# Reading a nanobody interface with ribosomal protein bL28

The target was bL28, a protein of the large ribosomal subunit from Zymomonas mobilis subsp. mobilis. The site in question was a stretch of beta strands, together with nearby helix residues and a glycine-containing loop. It offered backbone groups for hydrogen bonding and a patch of nonpolar side chains bordered by charged ones.

Target sequence: MSRICELTGKGRQVGNNVSHANNRTKRTFLPNLQNVTLISDALGKGVTLRVSTHGLRSVEHVGGLDNWLLKTKNEKLSTRALKVKREVAKKLAAA

The binder was a nanobody of 126 residues, numbered here sequentially along the chain and not by an antibody scheme.

Starting sequence: EVQLLESGGGEVQPGGSLRLSCAASGFSVSDYYMSWYRQAPGKQREWVSTINDRGSTYYAESVKGRFTISRDNAKNTLYLQMSSLRAEDTAVYYCAAIDARRADYYAMREEDYDYWGQGTLVTVKP

Here is the predicted structure of the unmutated complex.
């Protein structure tokens, strides 16, 4: 149920101890997430992911999901995005 | 006036097949990205498949290999051929359309669709 960007894994995480220690203004801002169907031409399918506006703009900037996945370091990908990246890379290597 | 009218839903046994139709009026399906979405009880509506204005087809992983999207431009009708149906395919199925000139080839969002049908219920018996 966490609101986490499924491209990058970024989201607001609520920590029990830290939130009480530093008091003053409790902030519950959630990332602006939207469900987007991103097309992978390499895989011939669409992947519907809950993504931040920043994540979506990043994909659009480089010309689509496959390009973005291949350019992005694995450690900066969500679990779901990394799985898709591995499928894309495997598909392209078999060509 | 634009209308999308789904039909072809019903009850089916596991492993069975159905063909859904979506008759469009007020626009040409060949100028649009045409999509199927579905919504199971208590769940968010999810994308199933798209056929774009050039005839390229894309599928959600959960249905790839079992469902086939197609269209008949002369009848101005979108189809979804469903086979090897499972209980998890039980849902109301919606067709939806977005003008190809406005569609983002790389990224499609529910809020960007111009038109939605009212839905047709598919029930796969346990």
């Amino acid at each position: 149920m966490s609101r986490i960007c499924e491209l990058t894994g970024k989201g607001r995480q609520v920590g029990n101890n830290v939130s009480h220690a530093n008091n003053r203004t409790k902030r519950t801002f959630l990332p602006n997430l939207q469900n987007v169907t991103l097309i992978s031409d390499a895989l011939g399918k669409g992947v519907t992911l809950r993504v931040s506006t920043h994540g979506l703009r990043s994909v659009e900037h480089v010309g689509g999901l496959d390009n973005w996945l291949l350019k992005t370091k694995n450690e900066k990908l969500s679990t779901r995005a990394l799985k898709v990246k591995r499928e894309v890379a495997k598909k392209l290597a078999a060509a | 006036e634009v209308q999308l009218l789904e039909s072809g839903g019903g009850e089916v046994q596991p492993g069975g097949s159905l063909r859904l139709s979506c008759a469009a009026s007020g626009f040409s399906v060949s100028d649009y990205y045409m999509s199927w979405y579905r919504q199971a009880p208590g769940k968010q509506r999810e994308w199933v498949s798209t056929i774009n204005d050039r005839g390229s087809t894309y599928y959600a992983e959960s249905v790839k290999g079992r469902f086939t999207i197609s269209r008949d431009n002369a009848k101005n009708t979108l189809y979804l051929q469903m086979s090897s149906l499972r209980a998890e395919d039980t849902a109301v199925y919606y067709c939806a359309a977005i003008d190809a000139r406005r569609a983002d080839y790389y990224a499609m969002r529910e809020e960007d669709y111009d038109y939605w049908g009212q839905g047709t219920l598919v029930t796969v018996k346990p």

Each mutant was built from the best design up to that point, called the parent, and compared with it. All structures and changes in binding were computed predictions, and none was measured.

## CDR3 and the target's nonpolar patch

The first mutant was A107F, in the binder's CDR3 loop. The alanine only grazed the target's V36, T37, L38, L56 and E60. The prediction was that the mutant bound better. Phenylalanine settled against V36 and L38 on the strand and L56 and E60 on the helix, so its ring probably filled a largely nonpolar space that a methyl group had left open. This mutant became the parent.

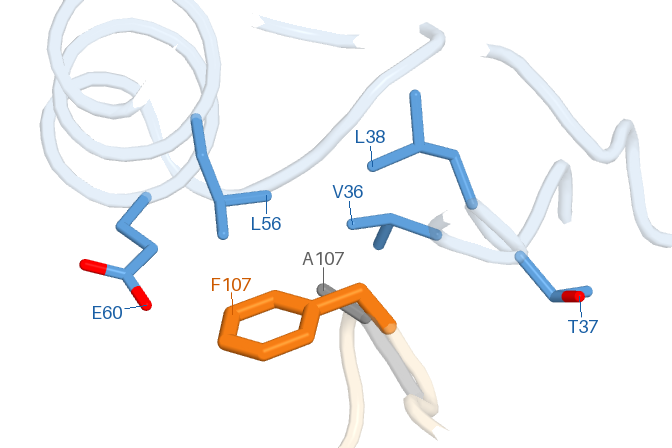
A107F beside target residues V36, T37, L38, L56 and E60, with the old side chain in gray, the new one in orange and the target's residues in blue. Only one of the repeated predictions is pictured each time, with dashes for its possible hydrogen bonds; the discussion ignores those that don't recur across predictions.

R109G removed an arginine that hydrogen-bonded to the target's Q34 and leaned on its V36. The predicted consequence for complex formation was a loss. Glycine made only faint contact with target N35 and V36, although the binder's K64 traded its contact with target K45 for hydrogen bonds to the backbone of L43 and G44. Uncovering V36 may have been the main cost, and glycine could also have made the loop floppier.

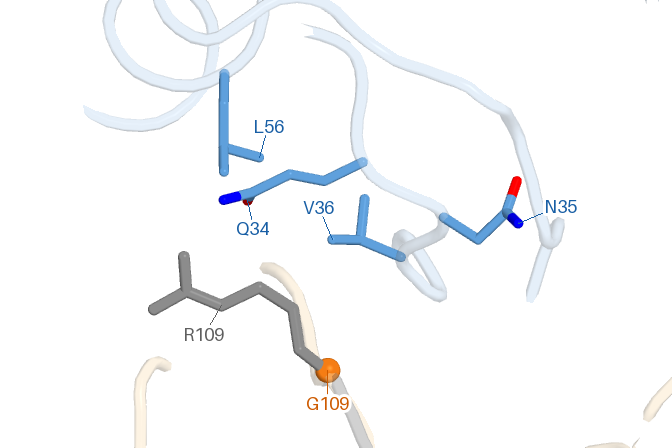
R109G with target residues Q34, N35, V36 and L56.

F107H changed the ring lying against the target's V36, L38, L56 and E60. With this substitution, the binder was expected to grip more loosely than the parent. Histidine kept all those neighbors and even added a hydrogen bond to E60. A smaller, more polar ring likely suited the valine and leucines less well, and the new bond apparently did not repay the cost of taking histidine out of water.

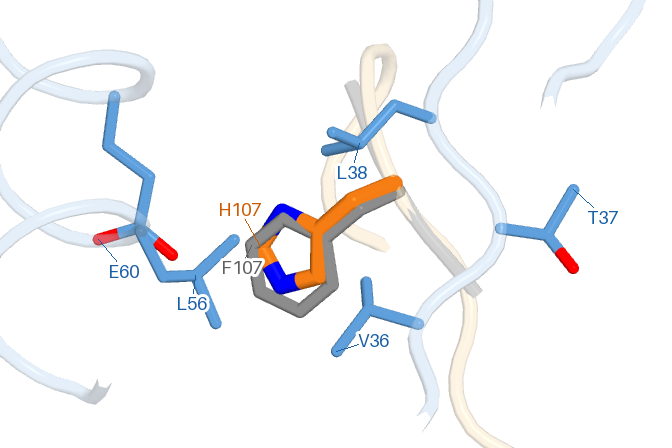
F107H among target residues V36, T37, L38, L56 and E60.

## CDR2 and CDR3 along the target's strands

In CDR2, Y58I replaced a tyrosine that rested on the target's I39 and hydrogen-bonded to its D41. The mutant was predicted to be a far looser binder. It could not be placed reliably on the target, so there were no new contacts to inspect. Isoleucine has neither a flat ring nor a hydroxyl, and the result suggested that nonpolar character alone was not enough here.

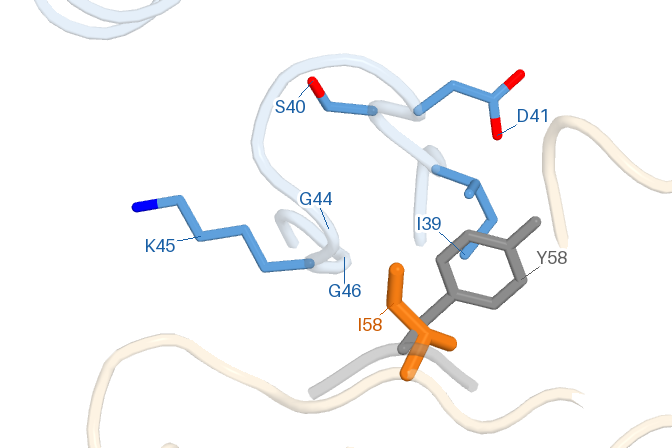
Y58I with target residues I39, D41, G44 and K45.

M108I/R109G altered adjacent CDR3 residues. The methionine lay against target T37 and I39 and shared a backbone hydrogen bond with T37, while the arginine touched Q34 and V36. The complex was predicted to form far less readily, and no dependable bound arrangement emerged. The loss exceeded that of R109G alone, which suggested that isoleucine added harm, at least next to glycine. Its branch close to the backbone may have been hard to accommodate.

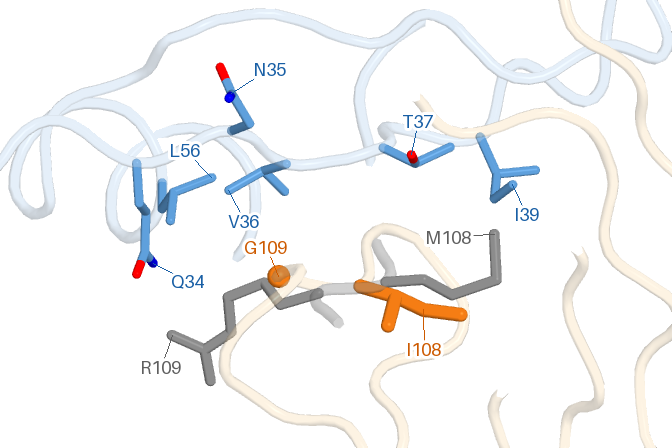
M108I/R109G with target residues Q34, V36, T37 and I39.

R109N put a short amide in place of the arginine that reached the target's Q34 and V36. The computed verdict was worse binding. Asparagine still touched V36, but the bond to Q34 was gone, and the binder's F107 lost its own contact with V36. A short polar side chain was probably a poor substitute for the hydrocarbon stem of arginine beside a valine.

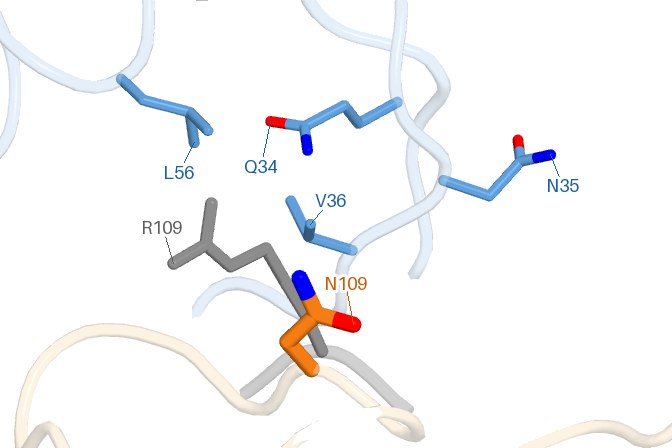
R109N near target residues Q34, N35, V36 and L56.

Y58E introduced an acid where the tyrosine met the target's I39 and D41. The modelled effect on complex formation was a large loss. With no trustworthy placement of the binder, any explanation was tentative. Glutamate gave up the aromatic surface and would have brought a negative charge close to D41, both plausible penalties.

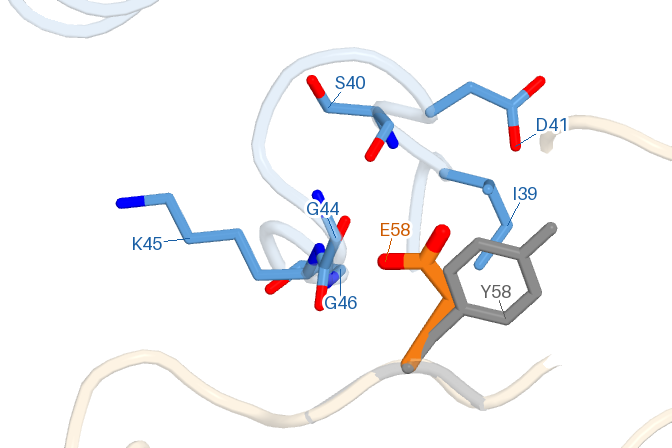
Y58E overlaid on the parent's pose, with target residues I39, D41, G44 and K45.

Y58W/D104M changed that same tyrosine beside target I39 and D41, along with a CDR3 aspartate that sat near the like-charged target E60. The resulting binder was expected to hold on more loosely than the parent. Tryptophan kept the contact with I39 but not the bond to D41, and methionine scarcely reached E60. The binder's K64 also left target K45 for the backbone of L43. Losing the tyrosine may have outweighed any relief of charge repulsion, but neither substitution was tested alone.

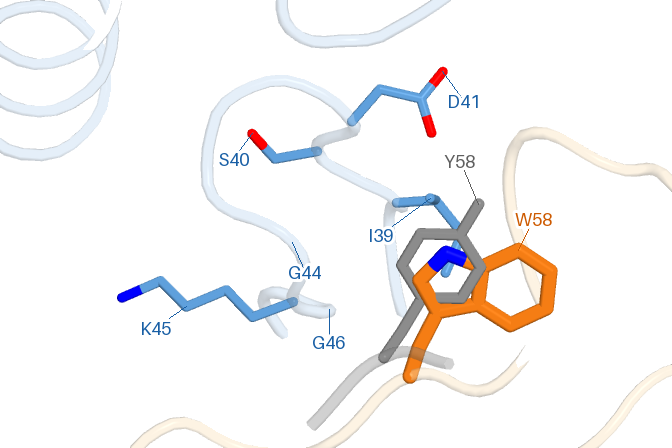
Y58W alongside target residues I39, D41, G44 and K45.

M108L exchanged the methionine that touched the target's T37 and I39 and paired with the backbone of T37. This made for a tighter predicted binder. Leucine kept the backbone bond but lost the close side-chain contacts, while the binder's Y59 gained a backbone hydrogen bond with target G44. The local contacts did not explain the gain, though leucine may have let the nanobody seat a little differently. M108L joined A107F in the parent.

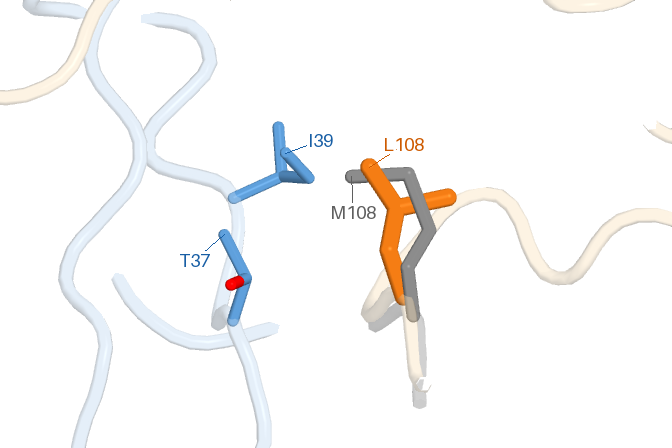
M108L next to target residues T37 and I39.

## CDR3 at the target's helix and loop

D104N/F107Y changed the aspartate near the target's E60 and the phenylalanine that, in this parent, lay against target V36, L38 and L56. The complex was predicted to form more readily. Both new residues hydrogen-bonded to E60, and the tyrosine pressed against it while keeping the nonpolar contacts.

Asparagine likely removed a repulsion between acids, and tyrosine, unlike histidine, offered a polar tip without giving up the six-carbon ring. Since they arrived together, neither could be given the credit alone. Both were carried forward, making the parent D104N/A107Y/M108L relative to the start.

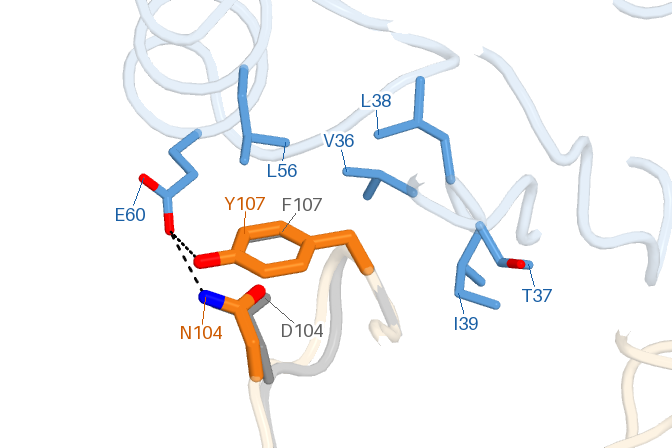
D104N/F107Y with target residues V36, L38, L56 and E60.

Y107L/L108F moved the aromatic ring along by a position. The tyrosine had covered target V36, L38, L56 and E60 and bonded to E60, while the leucine paired with the backbone of T37. The prediction was far worse binding. L107 lost both L56 and the bond to E60, whereas F108 kept the backbone pairing and gained contact with T37 and I39.

The changes spread further. The binder's Y58 lost its snug fit against target D41 and G44, and its Y59 lost the bond to G44, even as framework residues Q44, W47 and K64 found new contacts. An underfilled patch at 107, a shift forced by bulk at 108, or both could have been responsible.

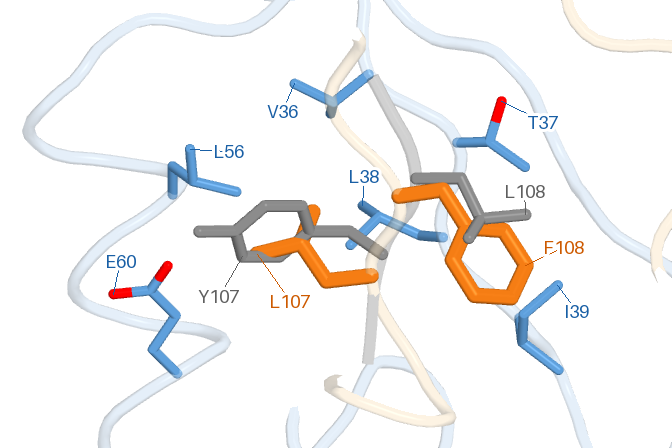
Y107L/L108F with target residues V36, T37, L38, I39, L56 and E60.

Y59T/Y106D replaced a tyrosine in each of CDR2 and CDR3. Y59 made backbone hydrogen bonds with target G44 and G46, while Y106 paired with the backbone of target I39 and lay over E60, G63 and G64. The computed consequence for complex formation was a loss. T59 kept only the G44 bond, and D106 kept I39 and G64 but lost E60 and G63. New contacts from the binder's K64 and L108 evidently did not compensate. Glycines leave backbone exposed for a ring to lie on, so a small acid near E60 was plausibly a poor replacement, though the threonine may have contributed too.

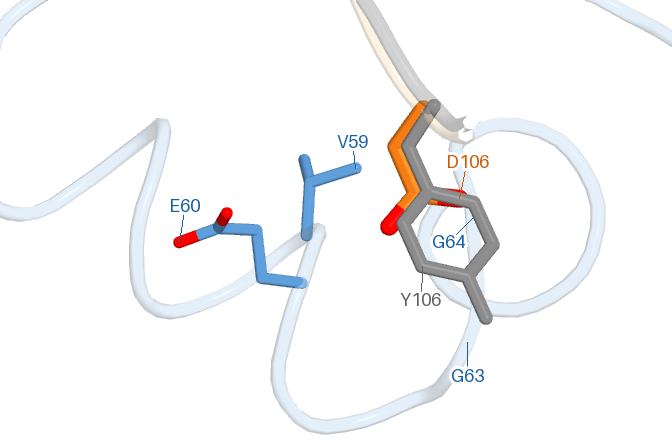
Y106D beside target residues V59, E60, G63 and G64.

## The ends of the strand site

R109I placed a branched hydrocarbon where the arginine bonded to the target's Q34 and touched its V36. The binder was expected to grip about as tightly as the parent, which was retained. Isoleucine kept the V36 contact without any bond to Q34. Taken with the glycine and asparagine mutants, this suggested that the bond was dispensable as long as enough nonpolar surface met V36.

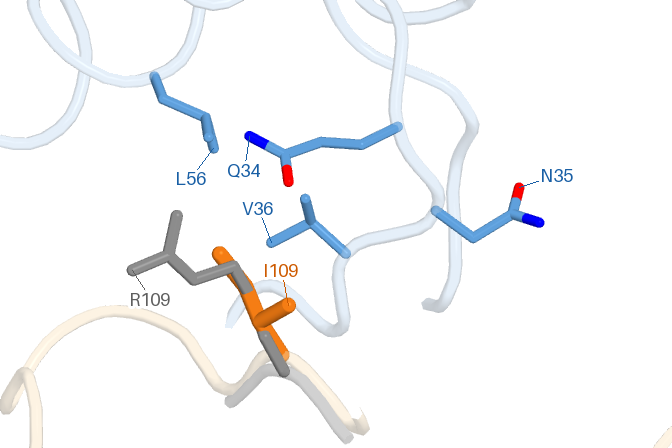
R109I with target residues Q34, N35, V36 and L56.

Y58T shortened the tyrosine that now lay across the target's I39, D41 and G44 and hydrogen-bonded to D41. The mutant was predicted to be a looser binder. Threonine touched target K45 instead. Elsewhere, the binder's K64 moved from K45 to the backbone of L43, its Y105 met D41, and its Y107 fitted less closely against E60. Threonine's hydroxyl probably sat on too short a stem to do the tyrosine's job, and there was no ring to cover I39.

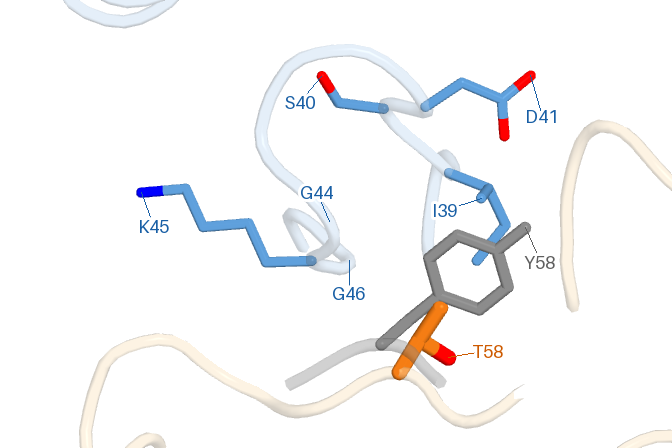
Y58T near target residues I39, D41, G44 and K45.

Y59F removed the hydroxyl from the tyrosine whose backbone paired with the target's G44 and G46. The modelled complex formed about as readily as before, and the parent stayed unchanged. Phenylalanine preserved the same pairing, which fitted the idea that this position worked through its main chain and had little use for the hydroxyl.

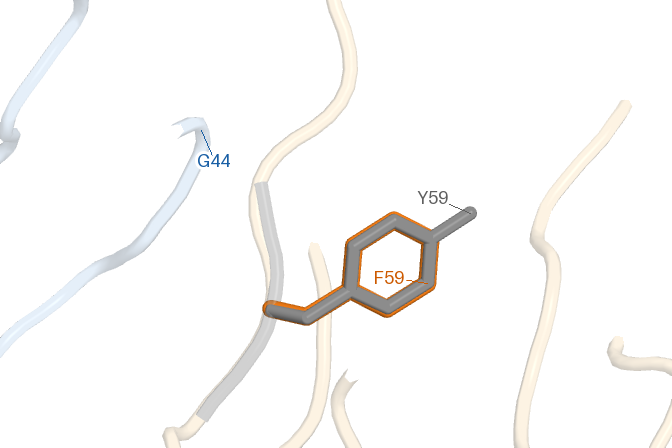
Y59F with target residue G44.

T57Q lengthened a CDR2 residue that only brushed the target's G44. The prediction was essentially no difference, and the substitution was not kept. Glutamine made the same glancing contact, so this side chain probably lay too far toward the margin to matter much.

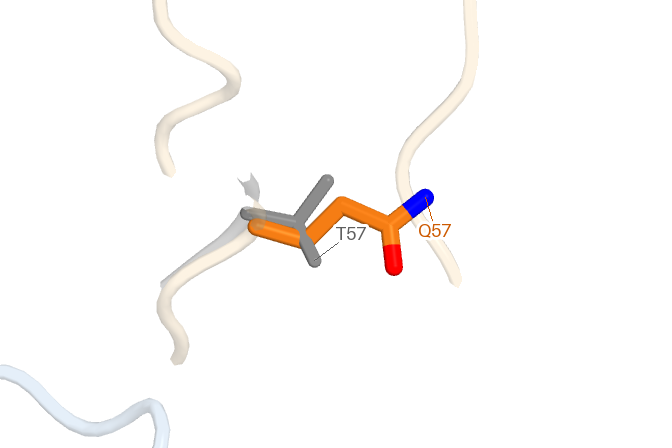
A close-up of T57Q in the binder.

## The whole interface

The best design carried D104N/A107Y/M108L, all in CDR3. It was predicted to bind far better than the starting nanobody, and its interface was modelled with confidence.

Final sequence: EVQLLESGGGEVQPGGSLRLSCAASGFSVSDYYMSWYRQAPGKQREWVSTINDRGSTYYAESVKGRFTISRDNAKNTLYLQMSSLRAEDTAVYYCAAIDARRANYYYLREEDYDYWGQGTLVTVKP

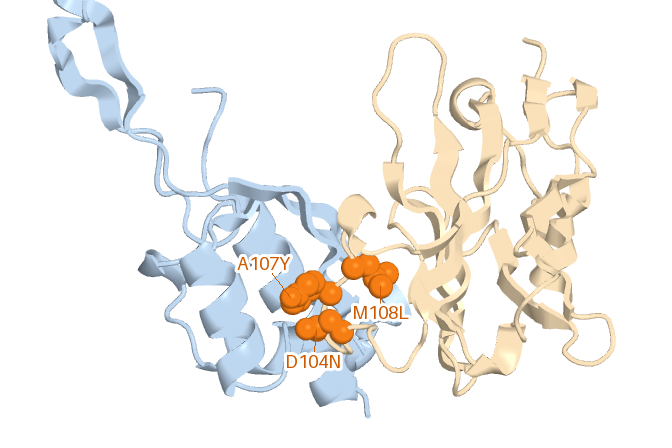
The final complex, with the target in pale blue, the binder in pale orange and the side chains that differ from the start as orange spheres.

The predictions favored a binder that met the target's strands backbone to backbone, with binder Y59 pairing with target G44 and G46, Y106 with I39, and L108 with T37. The framework lent support, with W47 against target T37 and G46 and E61 in a salt bridge with target K45, although neither position was varied.

Among the binder's side chains, the clearest preferences were for tyrosine at 58, spanning target I39 and D41, and for a large aromatic ring at 107 against target V36, L38 and L56. Tyrosine at 107 together with neutral asparagine at 104 gave the best predicted match to target E60. Leucine was favored at 108, and either arginine or isoleucine served at 109 to cover V36. Keeping tyrosine at 106 over the glycine loop looked prudent, though that evidence came from a double mutant. Phenylalanine at 59 and glutamine at 57 were tolerated.

The predictions argued against replacing Y58, putting alanine or histidine at 107, or shrinking 109 to glycine or asparagine. Less directly, they cautioned against isoleucine or phenylalanine at 108 and against acids facing the target's D41 or E60. Overall, they favored covering the nonpolar patch well, with added hydrogen bonds welcome where that cover stayed intact.